Primosomal replication protein N poses a mixed chemical problem for an antibody. At this site, arginines, lysines and a glutamate lie among exposed leucines and tyrosines, so a binder must cover greasy surface while accommodating the charges beside it.

Target sequence: MSSVNRLVLTGTVPRAPKTLTGINGVPHSYFLLEHRSMQMEAGHKRPVYCKIQVVLSGHDTQPLLRYLELGCNITVAGFVGWQQGRDGQSKLVLHADTIEPIC

Starting antibody Fv: VH: EVQLVQSGAEVKKPGASVKVSCKASGYTFTVFSIHWVRQAPGQGLEWIGGIDPKIRYTKYRQKFQGRVTMTADTSTSTVYMELSSLRSEDTAVYYCARPLYDEENKIIIYDLGVWGQGTLVTVSS VL: DVQVTQSPSSLSASVGDRVTITCRSSQSLTDGFDFKDLSWYLHKPGKAPQLLIYEGSNRASGVPDRFSGSGSGTDFTLTISSLQPEDFATYYCMQNYEPPYTFGQGTKVEIK

Co-folded model of the target and the binder:
């Protein structure tokens, strides 16, 4: 009955988050999450690199942003969705509900 | 009112260390990072690094890596910057600074909106 | 590292003049979210720096509307539409696109 949409990813934030306030007064903070790991695939270790745009929405999320500009490792969890950017190109966005530092 | 108040001027010999304090007031200390910026005589502004006072994560400009240590004491709402192995070119006014807070929209903006008064550190032979 | 370069290094102007200072970065300061990671500061001797413009074009609270910021990508401009006596100072741009954050070398605005 329920559809599962959950991504958990650990990485670093290479550049400070930026916040836009919507017309309803809700802030939306955007940042890039860079991930690097070694994964087992088909019996072999391989290096994995990816980056994903994260959005963190709501007034109660602003304190969570304070250390992201310094590049601390974090674990982000949320749901993913396809979102069209201002440049007309679509991208996968991680809509975060959880951010935990690993420093 | 939001304030950053720094310790007084210091005179040091080459090879010594200096520890400058930055006491925060008027806001929740652990919500914002603190950054350090210096200005040597006749020079421009130079970013040294920053610290998140809650988890004590630090980032330093590479040229200071190994000589600078930033720490925070949440019980006194104070950040410290210690610079070791001092040289004459470390003579400068050292400032602490905090990101801007947009009160109307209640968001953090990472440009440096609040500054301490500065601390002159003089390194002389 | 991202470098930013200001021009001019100094200028002389009279009260009431329009003043333009430029800041050029070694790489684009726009990151696909259309944010502009450049700020402008005013610095007078014996005083702490003061934030004037953040995120390219937004005036900080209490900053008079004669100050404006514009630009994107690698080229940014601070404009003072009508210079006042209190505006004689050194102006710095700063990029916070990525660490290490870097300042321009400064532009000293002097009375003619």
């Amino acid at each position: 009955m329920s559809s599962v949409n959950r991504l958990v990813l650990t990485g670093t934030v290479p550049r400070a988050p930026k916040t836009l306030t919507g017309i309803n007064g809700v802030p939306h903070s955007y940042f890039l999450l860079e991930h690097r790991s070694m994964q087992m695939e088909a019996g072999h270790k391989r290096p994995v690199y990816c980056k994903i745009q994260v959005v963190l929405s709501g007034h109660d999320t602003q304190p969570l942003l304070r250390y992201l500009e310094l590049g601390c490792n974090i674990t982000v969890a949320g749901f993913v969705g396809w979102q069209q950017g201002r440049d007309g190109q679509s991208k996968l966005v991680l809509h975060a509900d959880t951010i935990e530092p690993i420093c | 009112e939001v304030q950053l108040v720094q310790s007084g001027a210091e005179v040091k010999k080459p090879g010594a260390s200096v520890k400058v304090s930055c006491k925060a007031s008027g806001y929740t200390f652990t919500v914002f990072s603190i950054h350090w910026v210096r200005q040597a005589p006749g020079q421009g502004l130079e970013w040294i690094g920053g610290i998140d006072p809650k988890i004590r994560y630090t980032k330093y400009r590479q040229k200071f890596q190994g000589r600078v240590t930033m720490t925070a004491d949440t019980s006194t709402s104070t950040v410290y910057m210690e610079l070791s192995s001092l040289r004459s070119e470390d003579t400068a006014v050292y400032y602490c600074a905090r990101p801007l807070y947009d009160e109307e929209n209640k968001i953090i903006i990472y440009d440096l909106g609040v500054w301490g008064q500065g601390t002159l550190v003089t390194v002389s032979s | 590292d991202v470098q930013v370069t200001q021009s001019p290094s100094s200028l002389s102007a009279s009260v009431g003049d329009r003043v333009t200072i430029t800041c050029r970065s070694s790489q684009s300061l726009t990151d696909g979210f259309d944010f502009k990671d450049l700020s402008w500061y005013l610095h007078k001797p014996g005083k702490a720096p003061q934030l004037l413009i953040y995120e390219g074009s937004n005036r900080a609270s209490g900053v008079p509307d004669r100050f404006s910021g514009s630009g994107s990508g690698t080229d940014f401009t601070l404009t003072i539409s009508s210079l006042q006596p209190e505006d004689f100072a050194t102006y710095y741009c700063m990029q916070n696109y990525e660490p290490p954050y870097t300042f321009g070398q400064g532009t000293k605005v002097e009375i003619k």

All structures and outcomes here are computed rather than measured, and real binding may differ. Each variant is built on the reference, the best design so far. Binder residues are labelled heavy or light and numbered sequentially along each chain.

## Variant 1

Heavy K54A joins light G32F/D37Y. Heavy Lys54 lies against the like-charged target Arg66, light Gly32 grazes target Lys91, and light Asp37 forms a salt bridge with target Lys18. Our model suggests that the combination greatly enhances recognition, and it becomes the reference.

Light Phe32 covers target Gly85 and Lys91, while light Tyr37 lies along target Arg15 and Lys18 and hydrogen-bonds to the Ala16 backbone. Aromatic rings plausibly suit the long carbon stems of these basic residues. Heavy Ala54 removes a possible repulsion, but the three effects cannot be separated here.

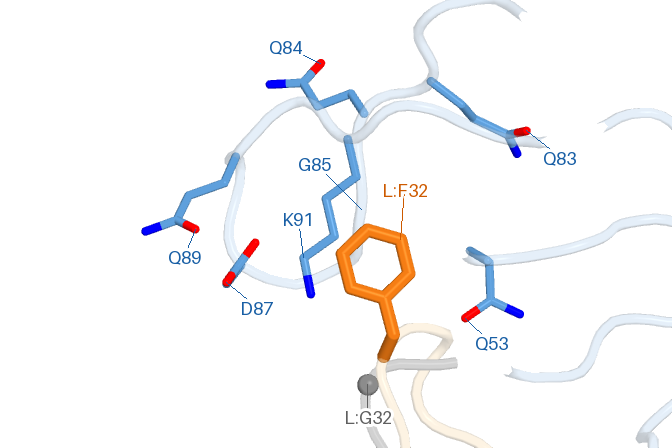
Light G32F is shown with the old residue gray, the new orange, and target residues including Gly85 and Lys91 blue. The close-ups each come from a single predicted structure, whose polar contacts are dashed; the description keeps to bonds found in a majority of the models.

## Variant 2

Heavy D52V accompanies light F32Q/F35N. Heavy Asp52 skims target Arg66, Tyr67 and Leu70; light Phe32 covers target Gly85 and Lys91, and light Phe35 spans target Lys18 to Leu20. Predicted binding is tentatively unchanged, so the reference stays.

Light Gln32 hydrogen-bonds to target Gln53, and light Asn35 keeps only target Lys18. The new bond and extra heavy-chain packing may offset the lost rings.

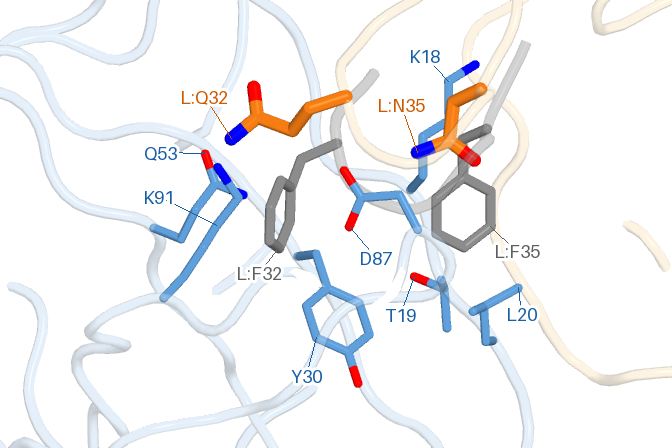
Light F32Q/F35N is shown with target Lys18, Leu20, Gln53 and Lys91.

## Variant 3

Heavy I55T and light F35M replace side chains resting on target Tyr67 and Pro101, and on target Lys18 to Leu20, respectively. The binder likely ranks alongside the reference in predicted binding, and neither mutation is kept.

Heavy Thr55 meets target Tyr67 and Cys103, while light Met35 reaches target Lys18 and Leu20, apparently preserving enough packing.

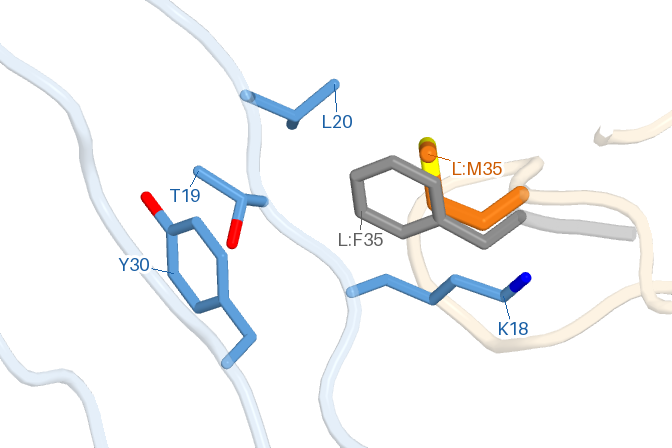
Light F35M is shown with target Lys18, Thr19, Leu20 and Tyr30.

## Variant 4

Heavy Y57R/Y110K comes with light T30S. Heavy Tyr57 covers target Leu70 to Cys72 and Cys103. Heavy Tyr110 rests on target Ala16, Pro17 and Glu69 and bonds to the Leu65 backbone, while light Thr30 has no lasting contact. Predicted binding worsens sharply.

The model cannot place this variant reliably. Putting positive charges on largely nonpolar patches of an already basic site is a likely cause.

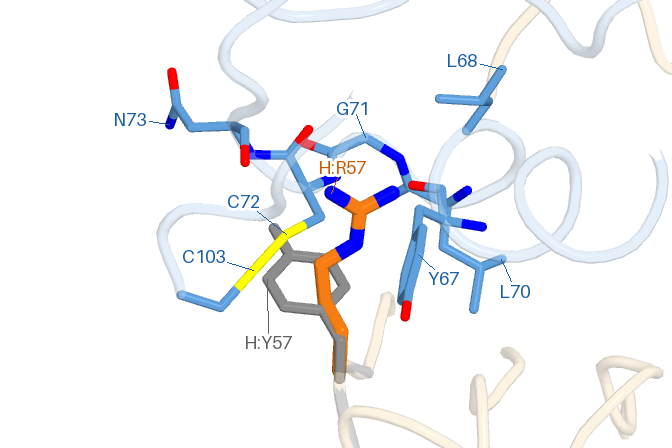
Heavy Y57R is overlaid on the reference's pose, near target Leu70, Cys72 and Cys103.

## Variant 5

Heavy D52N/I55P joins light F33L. Heavy Asp52 and Ile55 border target Tyr67, and light Phe33 lies on target Tyr30 and Gln53. We'd expect binding on par with the reference, which stays.

Heavy Asn52 remains peripheral, heavy Pro55 retains target Tyr67, and light Leu33 meets target Tyr30 and Gly85. Other nonpolar shapes seem adequate at the latter two positions.

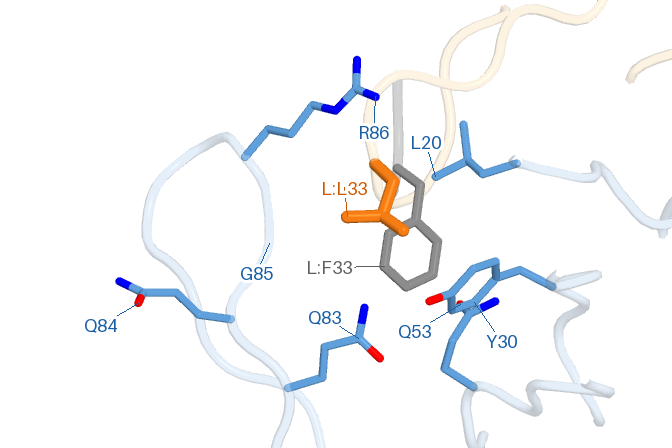
Light F33L is shown with target Tyr30, Gln53 and Gly85.

## Variant 6

Heavy Y57F accompanies light D34G/Y97W. Heavy Tyr57 covers the target's Leu70 patch, light Asp34 pairs with target Arg86, and light Tyr97 packs and hydrogen-bonds with target Arg15. Against the reference, the variant ranks about equally for modelled binding and is set aside.

Heavy Phe57 preserves the packing, and light Trp97 keeps both packing and a backbone hydrogen bond to target Arg15. Light Gly34 gives up a salt bridge that appears dispensable.

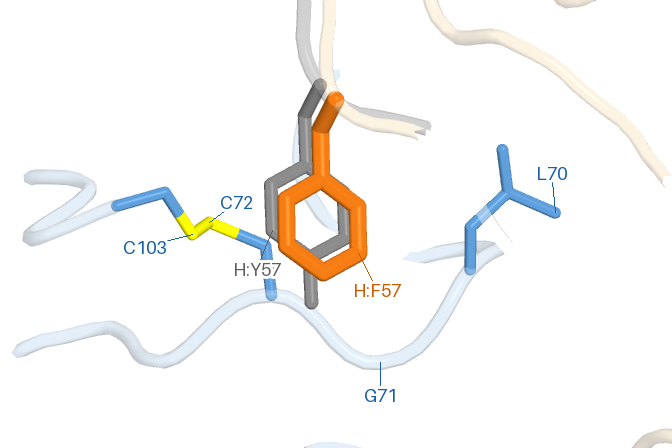
Heavy Y57F is shown with target Leu70, Gly71, Cys72 and Cys103.

## Variant 7

Light F32M/F35A removes the rings over target Gly85 and Lys91 and over target Lys18 to Leu20. Our model suggests that recognition is essentially unaffected, and the reference stands.

Light Met32 finds target Leu32, while light Ala35 still touches target Lys18. Neither position seems to require a ring.

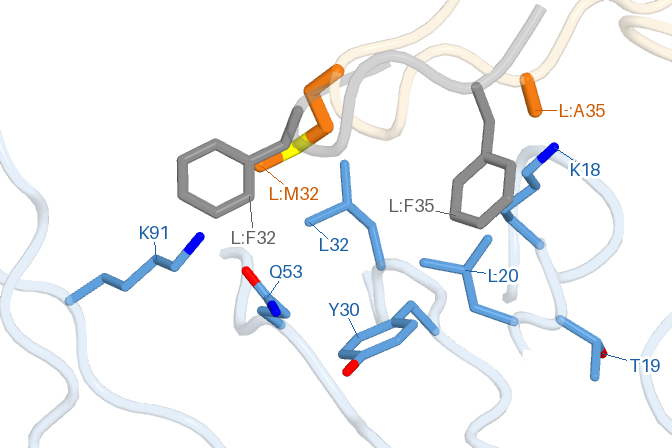
Light F32M/F35A is shown with target Lys18, Leu20, Leu32 and Lys91.

## Variant 8

Heavy H35N/D52W changes a histidine that hydrogen-bonds to target Glu69 and an aspartate that only brushes the target nearby. Predicted binding is, tentatively, much reduced.

Heavy Asn35 makes no stable contact, and heavy Trp52 presses against target Glu69. Covering a carboxylate while removing its partner is probably costly, though either mutation could dominate.

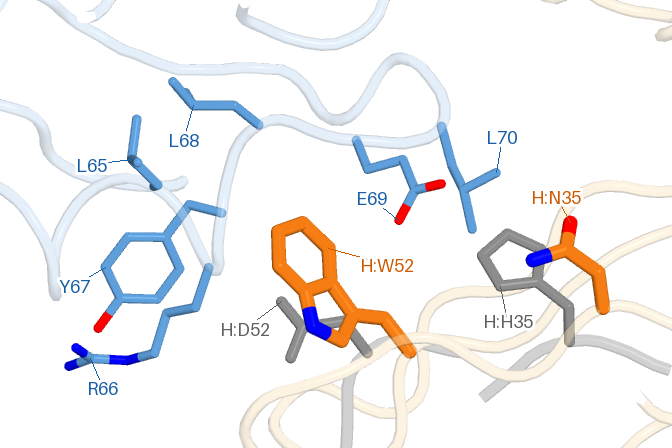
Heavy H35N/D52W is shown with target Arg66, Glu69 and Leu70.

## Variant 9

Light F35L/Y37L replaces two rings flanking target Lys18; light Tyr37 also contacts target Arg15 and the Ala16 backbone. The binder likely ranks far below the reference in predicted binding.

No dependable pose emerges. Since light position 35 has tolerated several replacements, suspicion falls on light Leu37, which lacks tyrosine's flat face and hydroxyl.

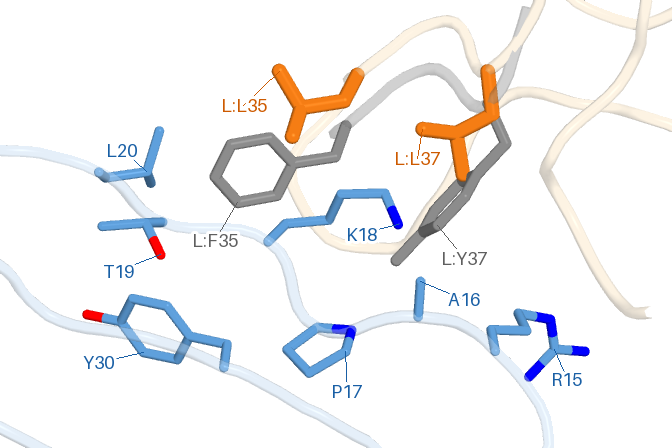
Light F35L/Y37L is shown with target Arg15, Ala16, Lys18 and Leu20.

## Variant 10

Heavy T30Q/K59D joins light F35S. Heavy Thr30 grazes target Arg66, heavy Lys59 leans on target Leu70, and light Phe35 spans target Lys18 to Leu20. Computed binding worsens greatly.

The pose is too uncertain for contacts to explain this. One possibility is that a short, charged aspartate cannot replace lysine's carbon stem against a leucine.

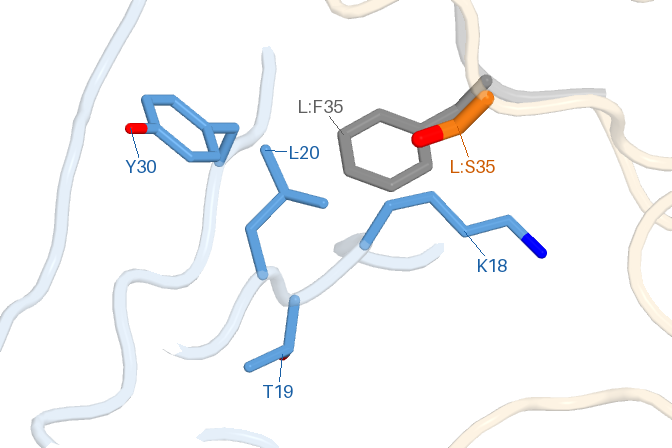
Light F35S is overlaid on the reference's pose, near target Lys18, Leu20 and Tyr30.

## Variant 11

Heavy Y57F/I107V trims side chains touching the target's Leu70 patch and Thr19. We'd expect binding to match the reference, which is retained.

Both replacements keep those contacts, suggesting that the lost hydroxyl and methyl contribute little.

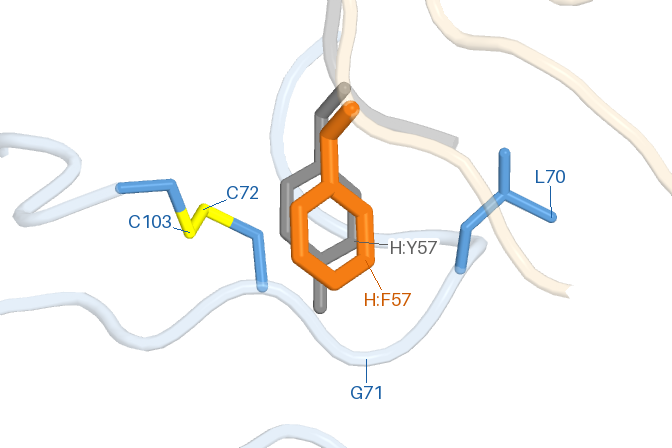
Heavy Y57F is shown beside target Leu70, Gly71, Cys72 and Cys103.

## Variant 12

Heavy A54K/Y57L alters an alanine that skims target Arg66 and the tyrosine over target Leu70 to Cys72 and Cys103. Against the reference, this variant ranks higher for predicted binding, and both mutations carry forward.

Heavy Leu57 contacts target Leu70 and Cys72, where a branched aliphatic group may fit better than a ring. The restored heavy Lys54 packs against target Arg66 despite their like charges. Neither effect is isolated, but the reversal suggests that variant 1 owes its gain mainly to the light chain.

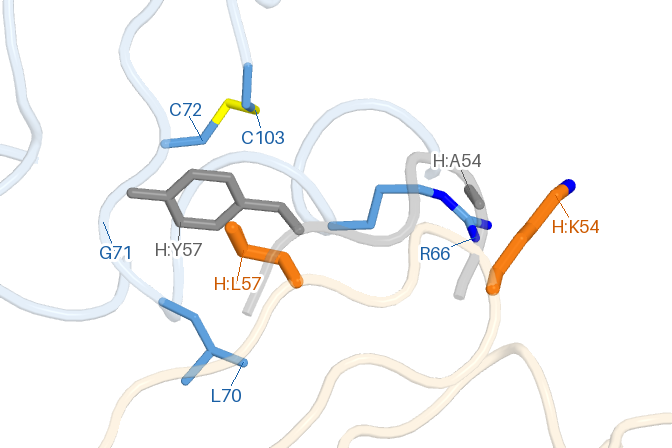
Heavy A54K/Y57L is shown with target Arg66, Leu70 and Cys72.

## Variant 13

Heavy I107L and light E55T change a contact with target Thr19 and a salt bridge to target Lys18, respectively. Our model suggests that the pair severely hinders recognition.

Heavy Leu107 still meets target Thr19, but light Thr55 scarcely reaches target Lys18. Losing that lysine's countercharge is the likelier cause.

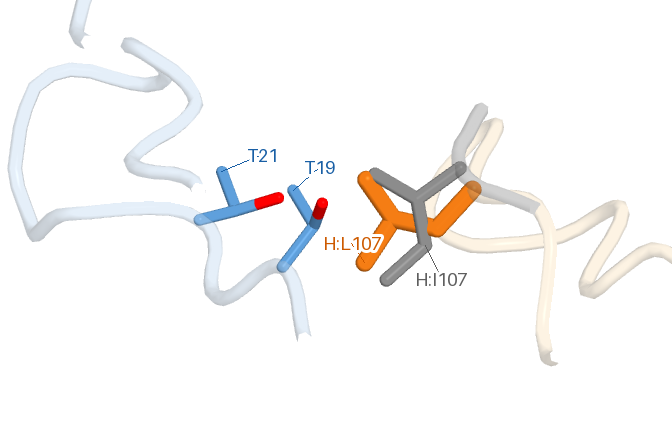
Heavy I107L is shown with target Thr19 and Thr21.

## Variant 14

Light D34A/Y97E replaces an aspartate resting on target Arg86 and the tyrosine that packs and hydrogen-bonds with target Arg15. Modelled binding is tentatively reduced.

Light Ala34 keeps its contact and light Glu97 gains a salt bridge to target Arg15, but light Tyr37 loses its bond to target Ala16. An ion pair, which costs both partners some hydration, may be worth less here than the ring.

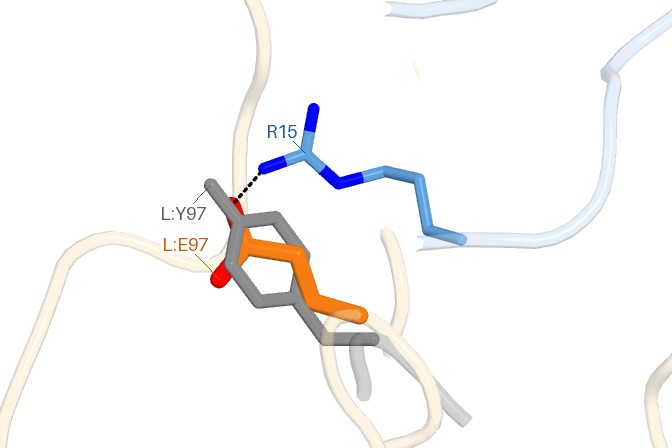
Light Y97E is shown with target Arg15.

## Variant 15

Heavy S33A/D111G accompanies light Y97D. Heavy Ser33 hydrogen-bonds to target Glu69, heavy Asp111 brushes target Lys18, and light Tyr97 holds target Arg15. The binder likely ranks far below the reference in computed binding.

Its placement is unresolved. Losing both a glutamate partner and the ring beside the arginine could weaken two anchors at once.

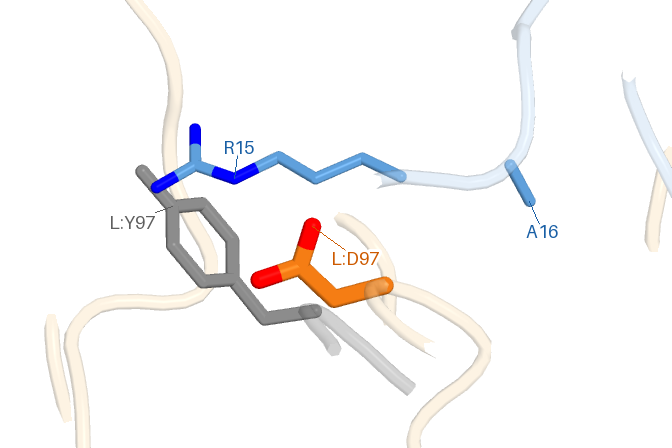
Light Y97D is shown with target Arg15 and Ala16.

## Variant 16

Light D34G/P99F changes the aspartate against target Arg86 and a proline just within reach of target Pro14. Predicted binding improves, making this the reference.

Light Phe99 reaches target Leu70, adding to the cover from the heavy chain, while light Gly34 largely releases target Arg86. Since D34G also appears in the neutral variant 6, the new hydrophobic contact is the more plausible source of the gain.

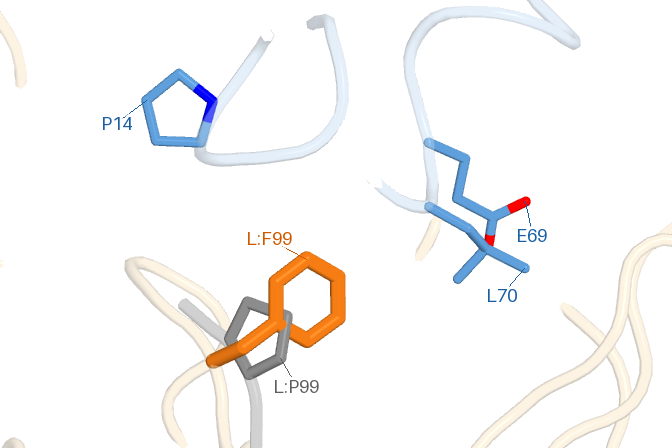
Light P99F is shown with target Pro14, Glu69 and Leu70.

## Variant 17

Light F35H/Y37N replaces the phenylalanine on target Lys18, Leu20 and Tyr30 and the tyrosine on target Arg15, Ala16 and Lys18. We'd expect weaker binding than the reference's.

Light His35 keeps all but target Leu20. Light Asn37 hydrogen-bonds to target Lys18, yet the tyrosine's contacts and light Glu55's salt bridge disappear. New hydrogen bonds apparently do not repay those losses.

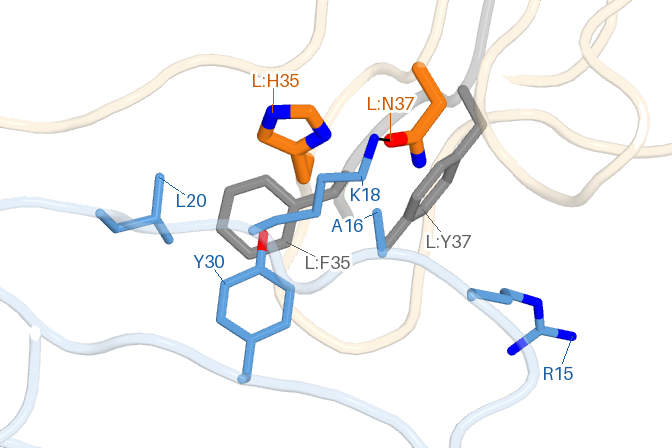
Light F35H/Y37N is shown with target Arg15, Ala16, Lys18 and Tyr30.

## Variant 18

Heavy Y110N joins light F32D/F35E. Heavy Tyr110 covers target Ala16, Pro17 and Glu69; light Phe32 contacts target Gln53, Gly85, Arg86 and Lys91; light Phe35 meets target Lys18, Leu20 and Tyr30. Against the reference, the variant ranks far lower for predicted binding.

Heavy Asn110 loses target Pro17, and each new acid retains only a target lysine. Opposite charge seems a poor substitute for so much packing.

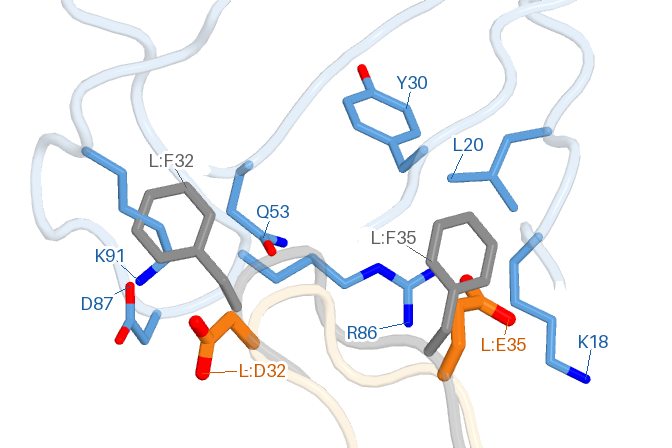
Light F32D/F35E is shown with target Lys18, Tyr30, Gln53 and Lys91.

## What the predictions favor

Variant 16 is the best design overall, with a confidently modelled interface and predicted binding far above the start's. It carries heavy Y57L and light G32F/D34G/D37Y/P99F.

Final sequence: VH: EVQLVQSGAEVKKPGASVKVSCKASGYTFTVFSIHWVRQAPGQGLEWIGGIDPKIRLTKYRQKFQGRVTMTADTSTSTVYMELSSLRSEDTAVYYCARPLYDEENKIIIYDLGVWGQGTLVTVSS VL: DVQVTQSPSSLSASVGDRVTITCRSSQSLTDFFGFKYLSWYLHKPGKAPQLLIYEGSNRASGVPDRFSGSGSGTDFTLTISSLQPEDFATYYCMQNYEFPYTFGQGTKVEIK

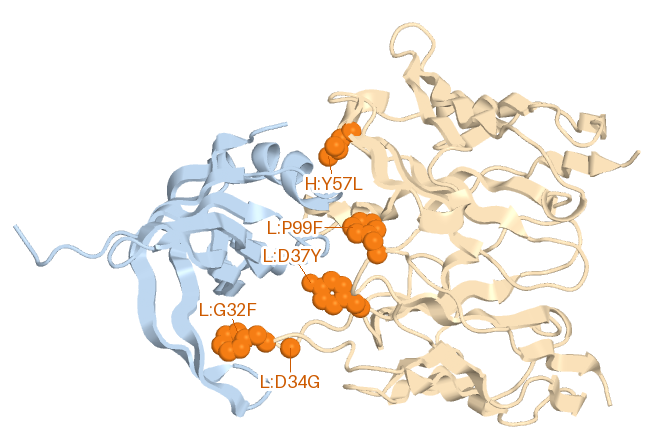
The final complex shows the target in pale blue, the binder in pale orange, and side chains changed from the start as orange spheres.

Because mutations come in groups, each position's role is an inference. The predictions favor aromatic side chains at light 37 and 97 along target Arg15, with light Glu55 balancing target Lys18. Around target Glu69, they favor hydrogen-bond donors at heavy 33 and 35 and a tyrosine at heavy 110. Target Leu70 appears best served by nonpolar cover from heavy Leu57, light Phe99 and the stem of heavy Lys59.

Light 32, 34 and 35 and heavy 55 allow more variety. The changes to avoid, by these predictions, are removing the polar partners of target Glu69 or Lys18, crowding that glutamate, and trading packed rings for charges, even when the target offers an opposite charge nearby.